# Designing a minibinder against a bacterial DUF1573 protein

The target is a bacterial DUF1573 domain-containing protein.

Target sequence: MARGKVTHRYPIRNAGTEPISIRKIYTSCMCTTAALVKGGKTSEAYGMPGHTPIPTINVPMNPKEEAFIEVIFDPAAHGPAGVGPIERVVTIENSAGPPLELAFAALVSP

Starting minibinder: QPPREALLSESEVAELRRILRRLGLLAVAPPEPRLSFVEGVPTLTLEFPGPPGRPFRTYARIAIQSPELVDFARRVLRREARRYRRAARRQ

This is the structural model for those sequences.
Amino acid sequence: MARGKVTHRYPIRNAGTEPISIRKIYTSCMCTTAALVKGGKTSEAYGMPGHTPIPTINVPMNPKEEAFIEVIFDPAAHGPAGVGPIERVVTIENSAGPPLELAFAALVSP
Amino acid sequence: QPPREALLSESEVAELRRILRRLGLLAVAPPEPRLSFVEGVPTLTLEFPGPPGRPFRTYARIAIQSPELVDFARRVLRREARRYRRAARRQ
Repeated sequence: MARGKVTHRYPIRNAGTEPISIRKIYTSCMCTTAALVKGGKTSEAYGMPGHTPIPTINVPMNPKEEAFIEVIFDPAAHGPAGVGPIERVVTIENSAGPPLELAFAALVSP
Repeated sequence: QPPREALLSESEVAELRRILRRLGLLAVAPPEPRLSFVEGVPTLTLEFPGPPGRPFRTYARIAIQSPELVDFARRVLRREARRYRRAARRQ
């Protein structure tokens, strides 16, 4: 178990009646990674644009299909500079229109 | 002051699902969602339980793409405002 890291899974769903393609997954901070968990498989972890490449992935989500976005946050990644109130966002670009934004807020202790 | 958030009832969750189906969106499927909405902000927020035992607030932002979604949020918050006013009058 990574010391101090937080893992959380956000349930996501194609609520519509037409297939959706998930195109990109990325985070607002190098302290945070996100992976797609679908059909018993976990994708590679995606990070912050500009620190790692963010590939176009074109993963289909059929109508009513469910998946998870597994987020791992390392509150120690920025050392003392990372202490205090934070918000981090995972962005999921997709073919249905506007991106889905999954967020968390926390107060990081020394 | 009027509330800007409310826990959704089971029937309100079902109604929101029908709206999201018609809009064809990729959405969260959270347990126990609490809706937040502010006029003029282009998103509706669903807050839901985060990791157990951690001081984390977790939420999703859904882009407002139709009057139907705005009207839904307004109805939920008006319902909550009526409940709040009744409680205040019993003071």

All structures and binding changes here are computed predictions, not lab measurements.

1. Q: In the binder's first helix, L20 grazes target A15, while R21 rests on A15 near the positive charge of target K64. How does the L20->V + R21->E variant bind compared with the starting design? A: It is predicted to bind more weakly, so the start remains the working design. V20 and E21 meet A15 much as before. The like-charge pairing is gone, but no salt bridge replaces it. These contacts don't explain the decline, and either mutation could be responsible.

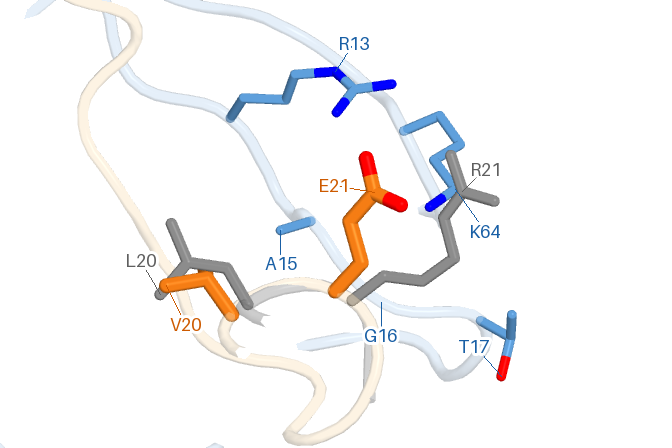
L20->V + R21->E beside target A15, T17 and K64, with old side chains in gray, new ones in orange and target residues in blue. Throughout, dashed lines are the polar contacts of just the one model drawn; only those that persist from model to model count as bonds in the text.

2. Q: Binder F56 sits in a loop against target V6, F104 and A106, and binder L20 brushes target A15. Is the binder improved by L20->V + F56->I? A: It appears not; predicted binding worsens. V20 still brushes A15, but I56 keeps only V6 and F104, and binder A63 loses touch with target P98. Isoleucine may cover this hydrophobic patch less fully than an aromatic ring, though L20->V could also contribute.

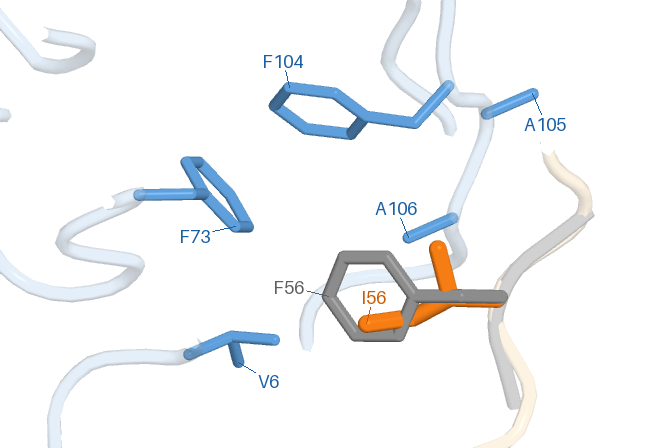
F56->I among target V6, F73, F104 and A106.

3. Q: Binder A29, just past a strand, makes a backbone hydrogen bond with target P11. Is A29->G likely to strengthen binding? A: No, it is predicted to weaken it greatly, and the binder can no longer be placed reliably on the target. Glycine has the backbone atoms for the same bond, but its flexibility may make this stretch harder to hold in position.

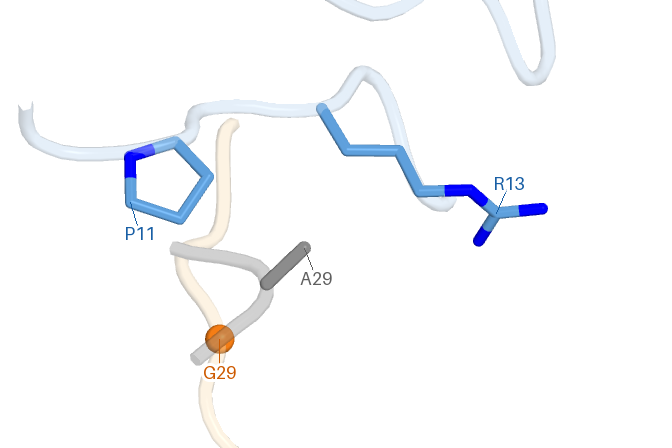
A29->G next to target P11 and R13.

4. Q: Binder loop residue R54 skims target G4, K5 and V6, and binder strand residue A60 lightly touches target E101 and L102. Should I expect R54->M + A60->S to boost binding? A: No, expect a steep decline. There is no dependable complex to inspect. Position 60 lies between binder Y59 and R61, which both pair with a target strand, so a polar serine might unsettle that segment. The loss of R54 could matter too.

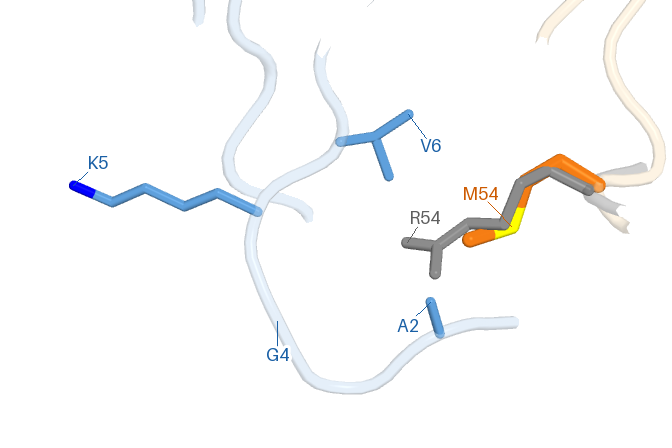
R54->M near target G4, K5 and V6.

5. Q: Binder A29 bonds to the backbone of target P11, and binder Q65, in another loop, leans on target P98. Were the binder to carry A29->P + Q65->S, how would it fare against the working design? A: Far worse, by prediction, with no clear binding arrangement. Proline lacks a backbone NH and restricts the chain's shape, which could spoil the pairing around P11. Serine may also be too short to reach P98, and the two effects can't be separated.

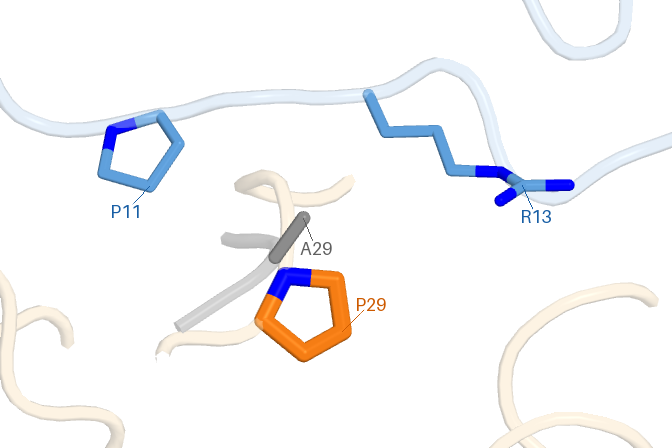
A29->P by target P11 and R13, with the variant overlaid on the working design's pose.

6. Q: Binder L26 sits on a strand and nestles against target N94 and L100. How does the L26->Y variant bind compared with the working design? A: It is predicted to bind much more weakly, and its position on the target becomes uncertain. The site probably suits a compact, nonpolar side chain, leaving too little room for tyrosine's ring or no partner for its hydroxyl.

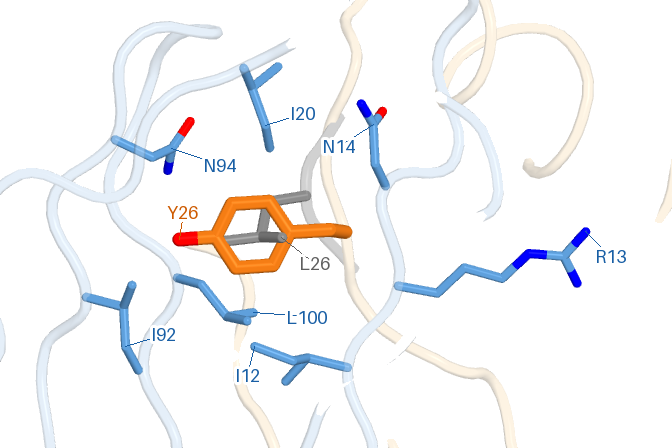
L26->Y among target I12, I20, I92, N94 and L100.

7. Q: Binder L20 has only a glancing contact with target A15, whereas binder L26 lies against target N94 and L100. Is the binder improved by L20->I + L26->Q? A: It appears not; computed binding falls sharply, and no trustworthy complex emerges. Glutamine is near leucine in size, but its amide is costly to bury. Together with the tyrosine result, this suggests that position 26 needs both fit and hydrophobicity, although a beta-branched isoleucine in the helix may share the blame.

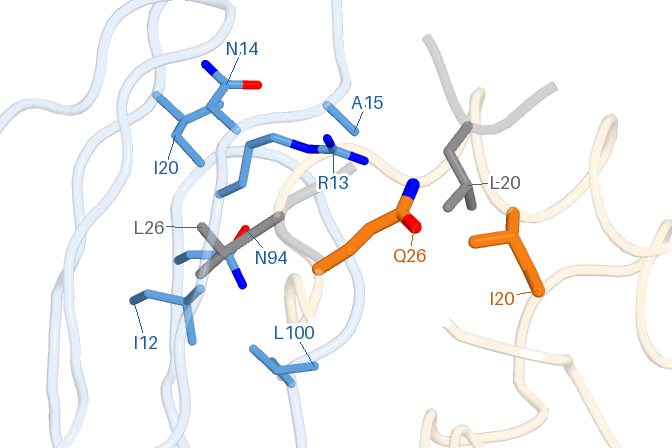
L20->I + L26->Q with target I12, A15, N94 and L100.

8. Q: Binder R21 touches target A15 and sits close to the similarly charged target K64. Is R21->Y likely to strengthen binding? A: No, the prediction is for much weaker binding. Y21 trades A15 for target G16, T17 and K64, while binder L25 gains contact with target P98 and binder V28 with target L100. Nothing here clearly accounts for the drop, a reminder that added contacts need not make a better interface.

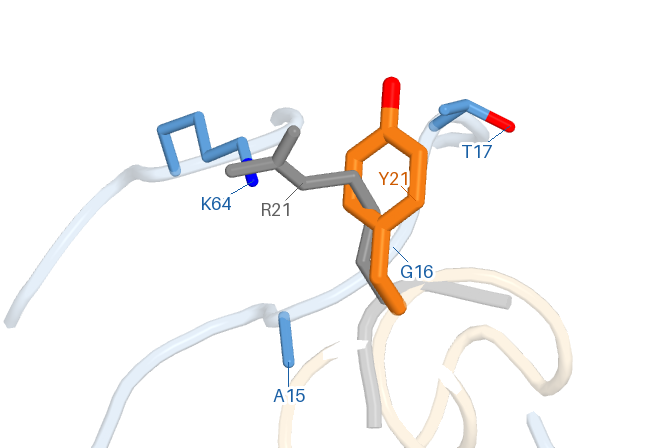
R21->Y beside target A15, G16, T17 and K64.

9. Q: Binder A29 pairs with the backbone of target P11, and binder A60 just reaches target E101 and L102. Should I expect A29->R + A60->S to boost binding? A: No, expect a large decline, with no settled placement of the binder. Arginine would bring a long, positive side chain near target R13, which may repel it. However, A60->S was also part of an earlier steep loss, so arginine may not be the cause.

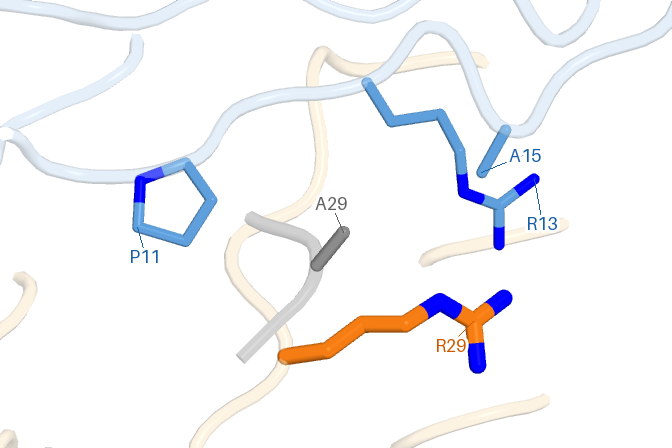
A29->R near target P11, R13 and A15.

10. Q: Binder loop residue P30 makes only faint contact with target P11. Were the binder to carry P30->V, how would it fare against the working design? A: Better, according to the prediction, and this variant becomes the working design. V30 now sits snugly against P11, and neighboring binder A29 does too. Removing proline's constraint may let the loop settle closer, while valine offers a nonpolar surface to the target's proline ring.

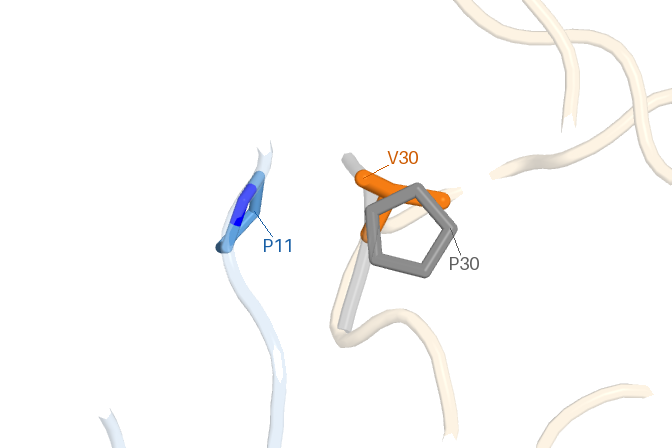
P30->V next to target P11.

11. Q: Binder L25 makes a backbone hydrogen bond with target A15 and touches target P98, while binder A27, on the adjoining strand, bonds to the backbone of target R13. How does the L25->W + A27->M variant bind compared with the working design? A: It is predicted to bind more weakly. M27 keeps its bond and adds packing against R13 and A15, and binder R21 is no longer close to target K64. W25 still meets P98 but loses the bond to A15. Bulkier side chains may pry open this end of the pairing, costing more than the new packing returns.

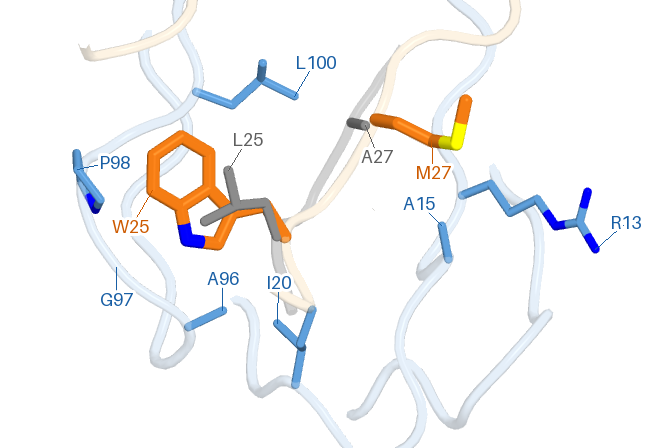
L25->W + A27->M among target R13, A15, P98 and L100.

12. Q: Binder strand residue V28 rests on target L100, while V70, in the binder's second helix, has no lasting contact with the target. Is the binder improved by V28->I + V70->A? A: It appears so; predicted binding improves, and both mutations join the working design. I28 lies against target Y10 and P11 instead of L100, and A70 still makes no steady contact. Isoleucine's extra carbon plausibly fills out the nonpolar contact around P11, though an indirect effect of V70->A can't be excluded.

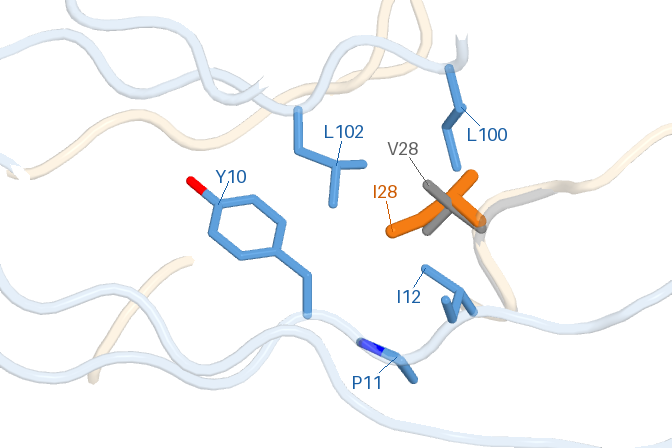
V28->I with target Y10, P11, I12 and L100.

13. Q: In the working design, binder R21 now leans on target T17 and remains near target K64. Is R21->Y likely to strengthen binding in this setting? A: No, it is predicted to weaken it. Y21 keeps the T17 contact and removes the like-charge pairing, but gains no new partner. The contacts leave the loss unexplained, yet both tyrosine variants suggest that simply removing the positive charge is not enough.

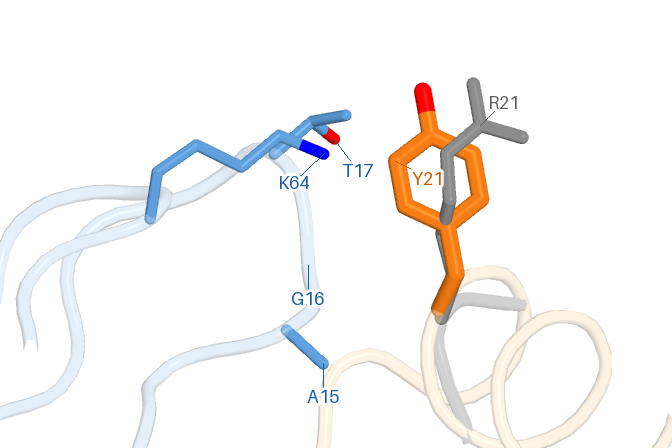
R21->Y near target G16, T17 and K64.

14. Q: Binder R21 touches target T17 near target K64, and binder A29 both bonds to and rests on target P11. Should I expect R21->E + A29->N to boost binding? A: Yes, a boost is predicted, and both mutations are carried forward. E21 keeps T17 and forms a salt bridge with K64. N29 retains the P11 interactions, extends to target I12 and R13, and hydrogen-bonds to target E66. Binder P51 also picks up target V6. Charge pairing and the new polar bond probably help, but neither mutation can claim the gain alone. Context matters too, since R21->E made no such bridge when combined with L20->V in the starting design.

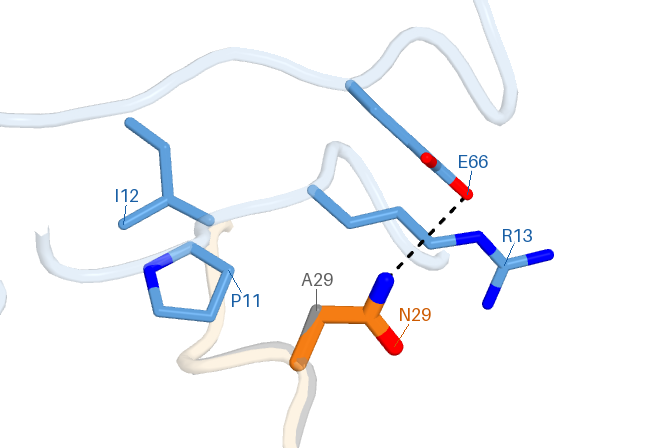
A29->N among target P11, I12, R13 and E66.

15. Q: Binder strand residue R61 forms salt bridges with target E87 and E101, plus a backbone hydrogen bond with E101. Were the binder to carry R61->M, how would it fare against the working design? A: It is expected to fare far worse, and its docking can no longer be predicted with confidence. Methionine is long and flexible but uncharged, so it cannot bridge the glutamates. That charge pairing is probably a main anchor of the interface.

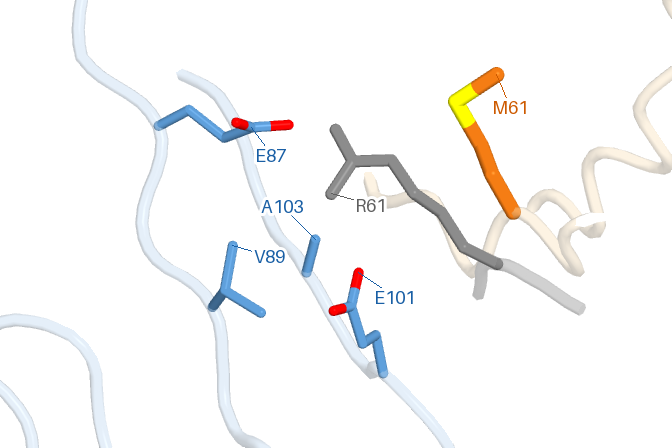
R61->M by target E87, V89, E101 and A103, with the variant overlaid on the working design's pose.

16. Q: On the same binder strand, R57 bonds to the backbone of target A105, and A60 grazes target E101 and L102. How does the R57->I + A60->Y variant bind compared with the working design? A: Its modelled binding is much weaker. I57 keeps the backbone bond, Y60 reaches target L100, and binder L26 gains target I92. However, binder I28 loses target P11, and binder P51 loses target V6 and H8. The large tyrosine may shift the binder off those contacts, although its effect is not isolated from R57->I.

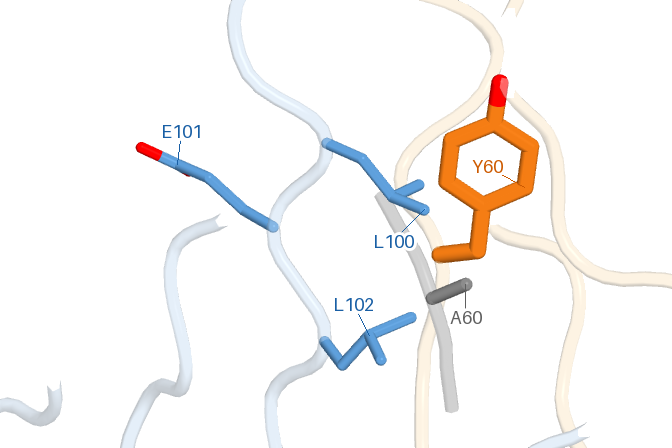
A60->Y beside target L100, E101 and L102.

17. Q: Binder R54 skims the target from R3 to V6. Binder Y59 lies against target E87, A103 and F104, hydrogen-bonding to E87 and to the backbone of A103. Is the binder improved by R54->W + Y59->P? A: It appears not; predicted binding worsens greatly. W54 settles on target V6, T7 and H8, binder L26 gains target I92, and binder P51 loses V6. P59 keeps contact and a backbone bond with A103 but gives up E87 and F104. Losing the tyrosine and putting proline into a strand probably outweigh anything tryptophan adds, though neither mutation is tested alone.

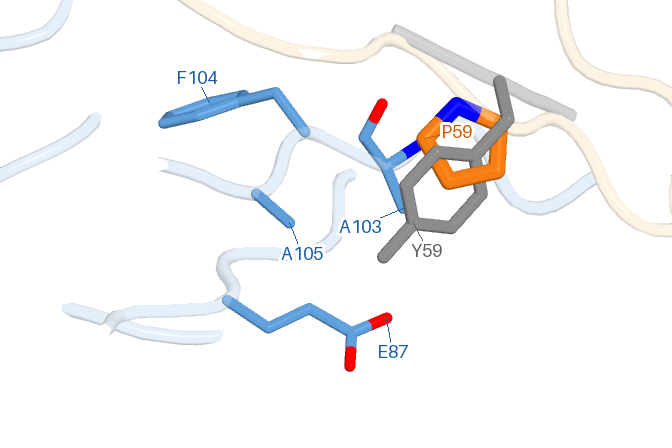
Y59->P with target E87, A103, F104 and A105.

The best design overall is variant 14, which carries R21->E + V28->I + A29->N + P30->V + V70->A. It is predicted to bind far better than the starting design, and its interface is modelled with confidence.

Final sequence: QPPREALLSESEVAELRRILERLGLLAINVPEPRLSFVEGVPTLTLEFPGPPGRPFRTYARIAIQSPELADFARRVLRREARRYRRAARRQ

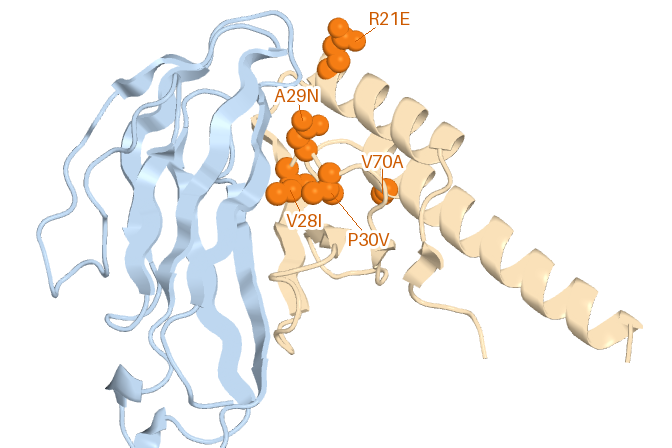
The final complex, with the target in pale blue, the binder in pale orange and the side chains that differ from the start as orange spheres.

So what does this target want from a binder? The predictions favor backbone pairing along two stretches: binder positions 25, 27 and 29 with target A15, R13 and P11, and binder positions 57, 59 and 61 with target A105, A103 and E101.

Around the first stretch, they favor leucine at binder position 26, against target M61, N94 and L100, and branched nonpolar side chains near target P11. Valine at 30 helps on its own, while isoleucine at 28 arrives with another mutation. Glutamate at 21 and asparagine at 29 are favored as a pair, facing target K64 and E66 respectively.

Around the second stretch, the clearest preference is for a positive side chain at binder position 61, where arginine bridges target E87 and E101. Paired mutations also support keeping tyrosine at 59, for target E87 and F104, and phenylalanine at 56, for the hydrophobic patch around target V6, F73, F104 and A106.

The predictions argue against tyrosine at binder positions 21 and 26, glycine at 29 and methionine at 61. With less certainty, because the mutations come in pairs, they also disfavor proline at 29 or 59, arginine at 29, glutamine at 26, extra bulk at 25 and 27, and replacing L20, R54 or A60. In general, they reward new side-chain contacts that leave the backbone pairing and existing anchors intact.